Q: How does a binder grip a surface where greasy and aromatic side chains lie among charged ones? That is the problem at this site on a VOC domain-containing protein from unclassified Acidobacteriota.

The target sequence is: MRDAGELHATVGIAVPPETFGRIRNANGSPPLAHVPPGQDAEEFELKFSGTVRLDILTTKAPQGDGAIARFLEKFGEGIQQVEFAVTNVDRATELLLTRFGQSPIYPHTRPGADGTRMNFFLVSAPQGRKVLVELVETPSRQF

The starting nanobody is: QVQLVESGGGLVQPGRSLRLSCAASGYGDYFPFIAWYRQAPGKQRELVASIVNGSFIDYADSVKGRFTISRDNGKNTVYLQMNSLKPEDTAVYYCNVDLEDYWGQGTQVTVSS

Predicted structure:
């Protein structure tokens, strides 16, 4: 059985600003995550279990042009993105293709943020929704 | 129904620049995946540049540093700025959103002496 310590999932859930505040207050007002300047987003993370995390996302400008505002306008609240931290993106990509028929967005694993390796998948959901799935592998350290 | 219209192609000499445009209509302003592809004669269509989730930008190695993908949110338009063009960039260029099986006619780019 594989050790689950290095595999975890982060589910990104977009909510309106009022709901964001209510969820945050109900969970002890966790600190807001860092968001790059110029992005219209606020975020905090809840650790649901040792292997599952929830990123709660909202927009600061509900009528604006940001990705979260646009998502909420089109679909309402919902899962906007899922990220899997994996030990080997190439192998995980192969498994998604062979077991679930899911082709990656990029034909080859690409460099991600902070020295990571990654690929994306665009998974169809009901009502024409597309869920963005990211596989990310952090660099391993040498001795 | 999503409709994609590419424009801005043409015949140019090596080393020159072109800016391609892609107008998208028929589906709101939310596109988690936006990309430019190209297809040269006798070759398979290849991914050239992409924007994922509005912020993650990636390029094919053959164009990195020369091409820039961008989006004008106010006009629902995607651009590909192509600098330092080479004969190897000769192809029909297509835009695509969300990996939909809707492809326009594309726009021809020909780089020739």
């Amino acid at each position: 059985m594989r050790d689950a310590g290095e595999l975890h999932a982060t589910v990104g859930i977009a909510v309106p600003p009022e709901t964001f505040g209510r969820i945050r207050n109900a969970n002890g007002s966790p600190p807001l995550a860092h968001v790059p300047p110029g992005q219209d987003a606020e975020e905090f993370e809840l650790k649901f279990s040792g292997t599952v995390r929830l990123d709660i996302l909202t927009t600061k400008a509900p009528q604006g042009d940001g990705a979260i505002a646009r998502f909420l306008e089109k679909f309402g609240e919902g899962i906007q993105q899922v990220e899997f931290a994996v030990t080997n993106v190439d192998r995980a990509t192969e498994l998604l293709l062979t077991r679930f028929g899911q082709s990656p967005i990029y034909p080859h694993t690409r460099p991600g943020a902070d020295g990571t390796r990654m690929n994306f998948f665009l998974v169809s959901a009901p009502q024409g929704r597309k869920v963005l799935v990211e596989l990310v592998e952090t660099p391993s350290r040498q001795f | 129904q999503v409709q994609l219209v590419e424009s801005g192609g043409g015949l140019v000499q090596p080393g020159r620049s072109l800016r391609l445009s892609c107008a998208a209509s028929g589906y709101g302003d939310y596109f988690p995946f936006i990309a430019w592809y190209r297809q040269a004669p006798g070759k398979q269509r290849e991914l050239v540049a992409s924007i994922v989730n509005g912020s993650f930008i990636d390029y094919a190695d053959s164009v990195k540093g020369r091409f820039t993908i961008s989006r004008d949110n106010g006009k629902n338009t995607v651009y590909l700025q192509m600098n330092s063009l080479k004969p190897e960039d000769t192809a029909v260029y297509y835009c695509n959103v969300d990996l939909e099986d809707y492809w326009g006619q594309g726009t021809q780019v020909t780089v020739s002496s």

A: It has to cover nonpolar surface while leaving polar groups a partner or access to water. All structures and binding outcomes here come from computation, not measurement. Numbering runs sequentially along each chain, with no antibody scheme. Each mutant is compared with the parent, the best design so far.

Q: What does D98I do in the binder's CDR3?

A: It is predicted to weaken binding greatly. D98 rests against target L122 and makes a backbone hydrogen bond to K130, whereas the mutant cannot be placed reliably. Isoleucine might seem to suit a leucine neighbor, and the contacts don't explain the loss.

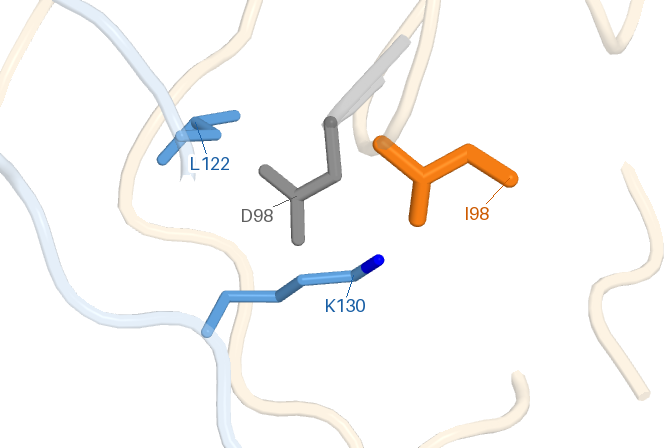
D98I beside target L122 and K130, with the old side chain gray, the new one orange and target residues blue. In every panel, a dashed line is a polar contact in that particular model; the text follows the consensus of the predictions, so the two can differ.

Q: And D29L, in CDR1?

A: Predicted binding is essentially unchanged. The salt bridge to target R70 goes and leucine only grazes that residue, while binder G74 gains a backbone hydrogen bond to D65. The salt bridge appears dispensable.

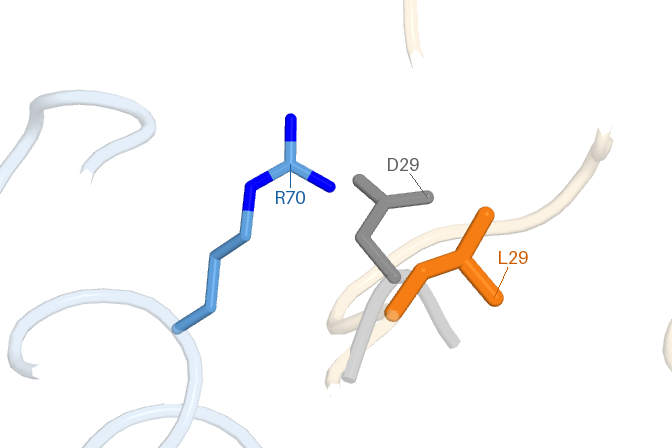
D29L beside target R70.

Q: What about S55D, in CDR2?

A: The calculation has no real preference. Aspartate lies more fully against target Q39 than serine does, but the parent stays.

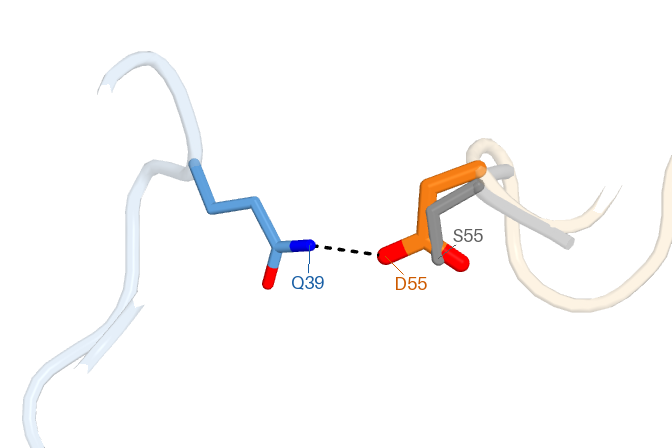
S55D beside target Q39.

Q: Suppose V52E and Y59Q are made together in CDR2?

A: The mutant is far less likely to bind, by the model, and has no dependable pose. In the parent, V52 meets target F120 and L132, and the backbone of Y59 bonds to R110. Burying a carboxylate in that greasy patch is a plausible cost, though neither replacement is tested alone.

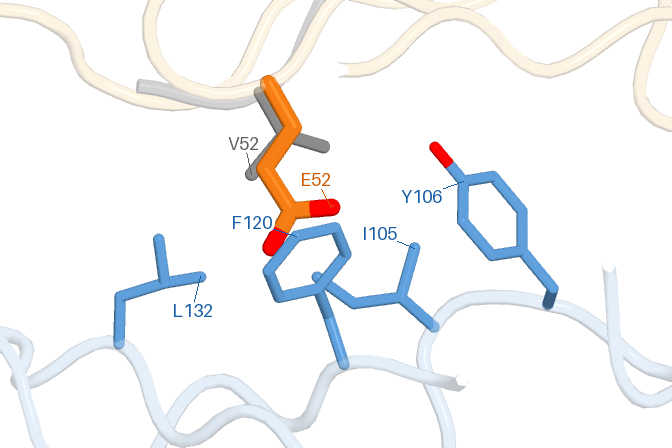
V52E laid onto the parent's pose, with target I105, Y106, F120 and L132.

Q: How do Y27D and D29Y fare in CDR1?

A: Predicted binding stays about level. Position 27 loses its contact with target K74, and Y29 leans on R70 without a salt bridge. The pair is not kept.

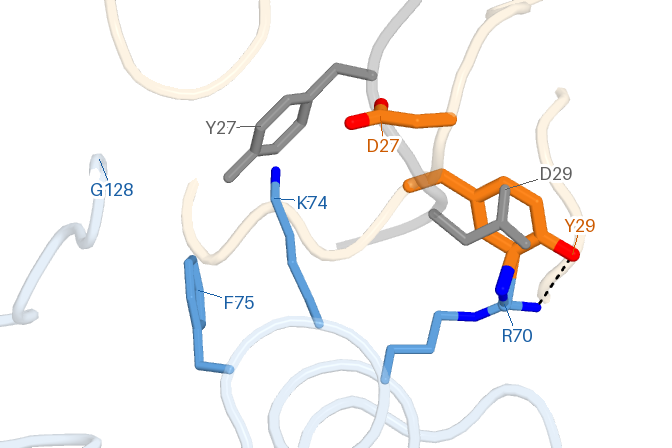
D29Y and Y27D with target R70, K74 and F75.

Q: What happens with F56W, in CDR2?

A: The model rates it about equal to the parent. Tryptophan keeps target M118 and F120 and trades Y106 for G112 and A113. There seems to be room for a larger ring, but no reward.

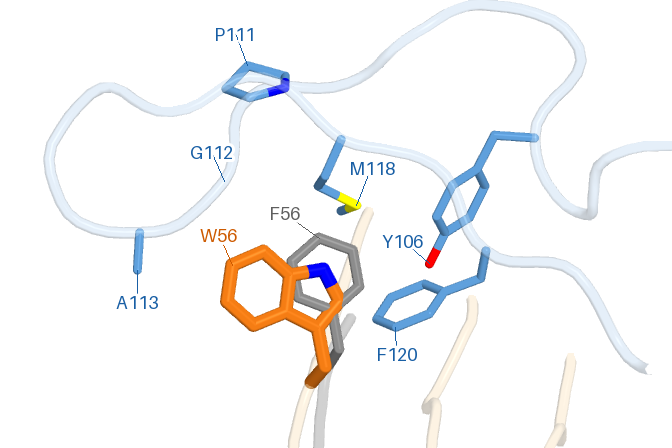
F56W among target Y106, G112, A113, M118 and F120.

Q: And Y27W with D29T?

A: Predicted binding hardly moves. W27 finds no lasting partner in place of target K74, and T29 holds R70 through its backbone, again suggesting that aspartate is optional here.

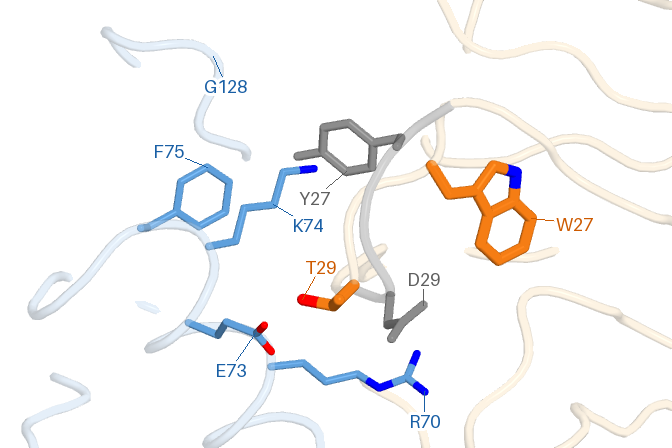
D29T and Y27W with target R70 and K74.

Q: What about D29G in CDR1 with G54F in CDR2?

A: Together they are predicted to strengthen binding, and this mutant becomes the parent. G29 exchanges the salt bridge for a backbone hydrogen bond to target R70. F54 covers A67 and R70, where glycine had no stable contact, and framework N76 gains a hydrogen bond to R70. The ring may add useful buried surface, but the credit belongs to the pair.

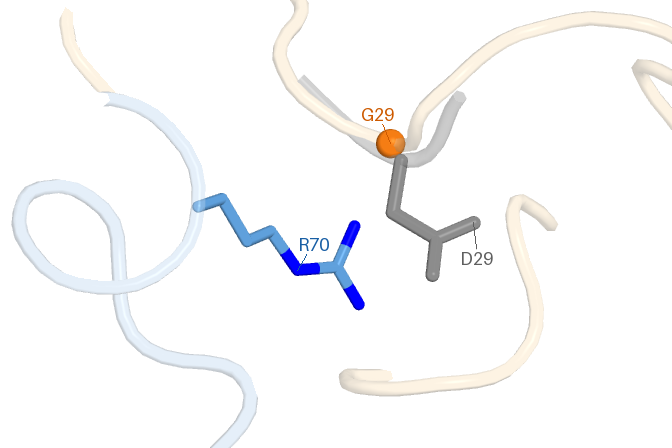
D29G beside target R70.

Q: What does Y30R do in CDR1?

A: It is strongly disfavored by the calculation. Y30 nestles against target R70, F71 and F75 and hydrogen-bonds to Q80, while the mutant has no reliable pose. Arginine probably fits the aromatic patch poorly, and it brings positive charge near R70.

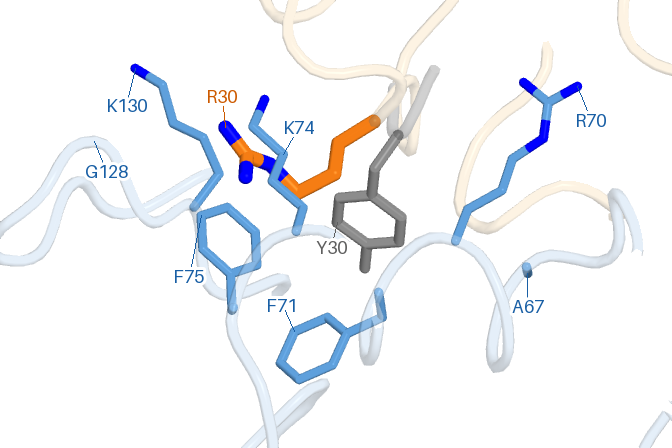
Y30R laid onto the parent's pose, with target R70, F71, K74 and F75.

Q: And L99R, in CDR3?

A: Predicted binding is much the same. Leucine only brushes target I105 and L122, whereas arginine lies along I105 and bonds to the backbone of P104. These added contacts do not displace the parent.

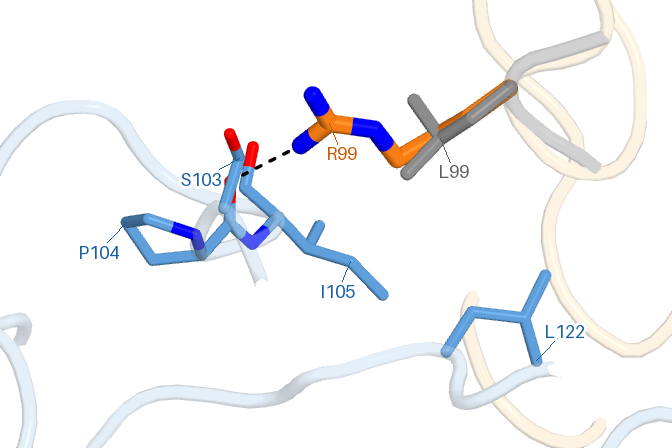
L99R with target P104, I105 and L122.

Q: How does P32F fare in CDR1?

A: It is predicted to improve binding and is carried forward. Proline touches only target L122, but phenylalanine also reaches F71, F75, K130 and L132, apparently filling a largely nonpolar hollow. Nearby, binder Y30 gains contact with A67 and a backbone hydrogen bond to K74.

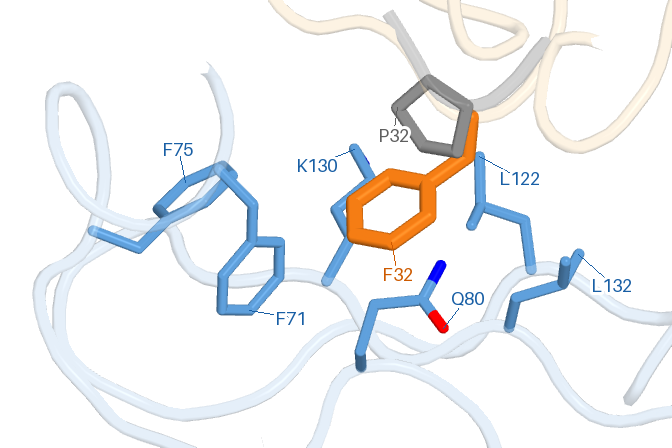
P32F among target F71, F75, L122, K130 and L132.

Q: What about Y30E?

A: Predicted binding is sharply reduced. Glutamate forms a salt bridge with target R70 and still touches F75, but loses A67, F71 and the hydrogen bonds to K74 and Q80. With both charges disfavored, the ring looks like what matters.

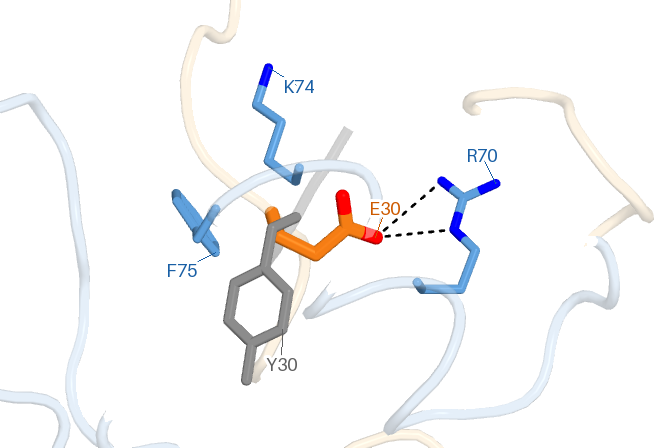
Y30E with target R70, K74 and F75, the parent laid onto the mutant's pose.

Q: Suppose S50W in CDR2 is combined with D98E?

A: The model makes this mutant much less likely to bind, and cannot settle on a pose. In the parent, S50 hydrogen-bonds to target Y106, and D98 adjoins L122 and K130. Tryptophan may crowd Y106, or the longer acid may fit badly; the two effects cannot be separated.

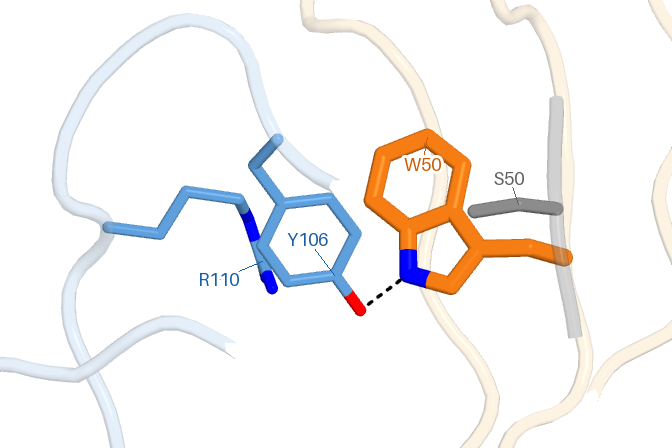
S50W with target Y106 and R110.

Q: And F56R with D98W?

A: They are predicted to impair binding severely, and no trustworthy pose emerges. Arginine removes the ring that meets target Y106, M118 and F120, while tryptophan adds bulk where D98 meets L122 and K130. Either could be responsible.

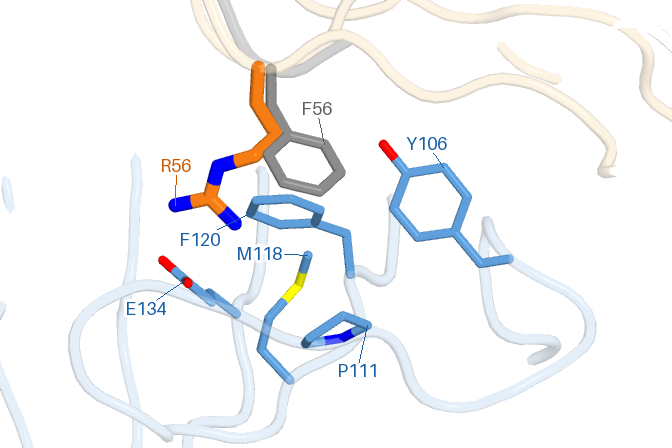
F56R with target Y106, M118 and F120.

Q: What does G29L do?

A: The calculation favors it, making it the new parent. Position 29 keeps its backbone hydrogen bond to target R70. Elsewhere, binder G28 gains a backbone bond to K74, N73 engages D65, and binder R71 no longer sits close to the like charge of R70. Leucine may help by settling the loop. It brought no gain in the starting design, so its value seems to depend on the surrounding residues.

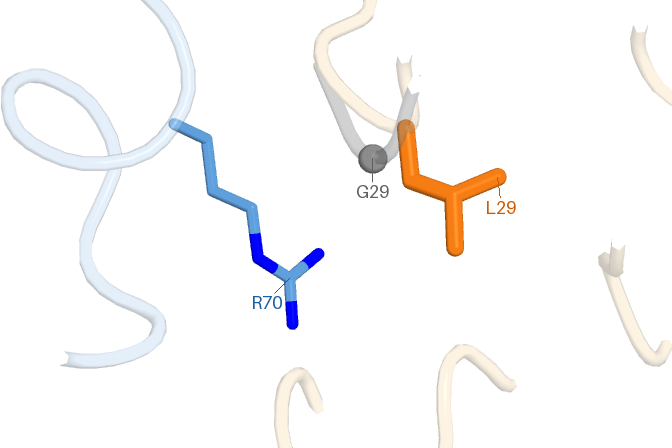
G29L beside target R70.

Q: How about F32H?

A: Predicted binding is reduced. Histidine keeps target L122, K130 and L132 and adds a hydrogen bond to the K130 backbone, but loses F71 and F75. Binder N73 also lets go of D65. The smaller, more polar ring probably fills the hollow less well.

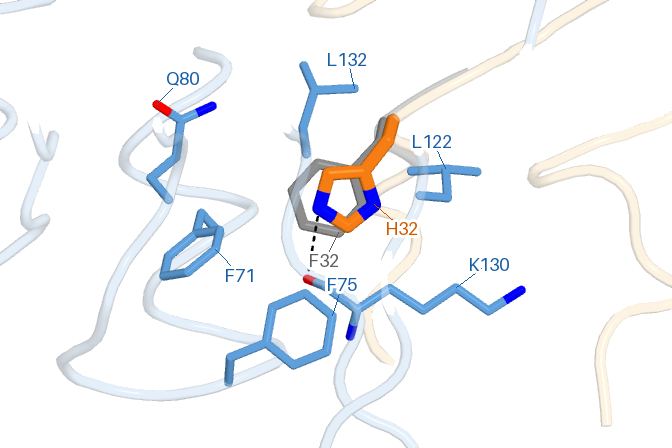
F32H among target F71, F75, L122, K130 and L132.

Q: And Y30F?

A: Predicted binding is about unchanged, so tyrosine stays. Phenylalanine keeps the same neighbors on the target helix, although the hydrogen bond to Q80 goes and binder F32 loses touch with F75. The hydroxyl appears to matter much less than the ring.

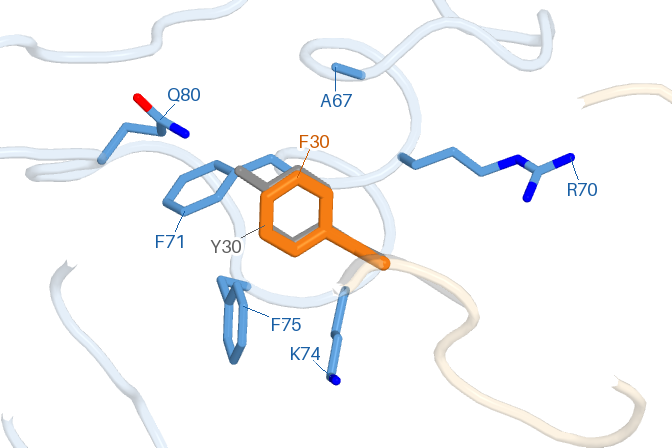
Y30F with target A67, R70, F71, K74, F75 and Q80.

Q: What happens with F56T?

A: It is predicted to weaken binding. Threonine retains target F120 but loses Y106 and M118, and binder S50 loses its hold on Y106 too. A small side chain seems unable to span this patch as phenylalanine or tryptophan can.

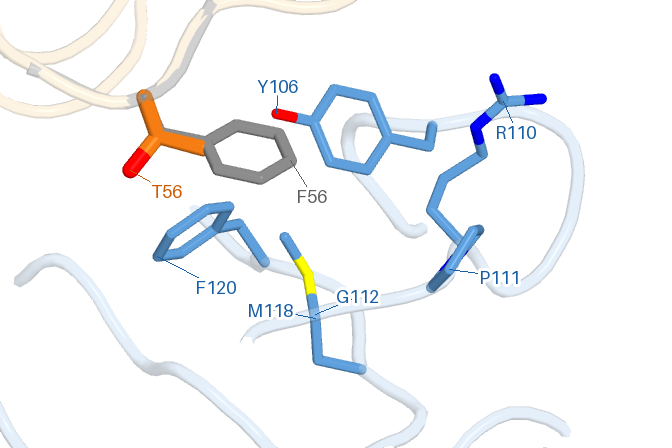
F56T with target Y106, M118 and F120.

Q: Which design comes out best overall?

A: The one carrying D29L, P32F and G54F. It has a confidently modelled interface and is predicted to bind far better than the start.

Its sequence is: QVQLVESGGGLVQPGRSLRLSCAASGYGLYFFFIAWYRQAPGKQRELVASIVNFSFIDYADSVKGRFTISRDNGKNTVYLQMNSLKPEDTAVYYCNVDLEDYWGQGTQVTVSS

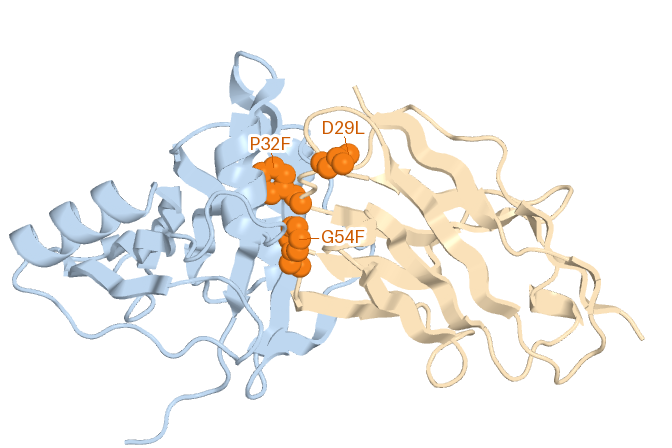
The final complex, with the target pale blue, the binder pale orange and side chains that differ from the start as orange spheres.

Q: So what does this target want from a binder?

A: The predictions favor aromatic rings on its nonpolar patches: tyrosine or phenylalanine at binder position 30 against target F71 and F75, phenylalanine at 32 between those rings and L122 and L132, and phenylalanine or tryptophan at 56 over M118 and F120. Leucine at 29 is favored in this setting, and F54 beside A67 has support as part of a pair.

The predictions also favor keeping D98 near target K130, and less certainly a nonpolar V52 and a small S50. Binder N53, D58 and E100 supply polar contacts to Q80 and Q81, R110 and K130 respectively, though none is tested by replacement.

The calculation disfavors charge at 30, histidine at 32, threonine at 56 and isoleucine at 98. Here, a new salt bridge or hydrogen bond is not predicted to repay lost aromatic contact.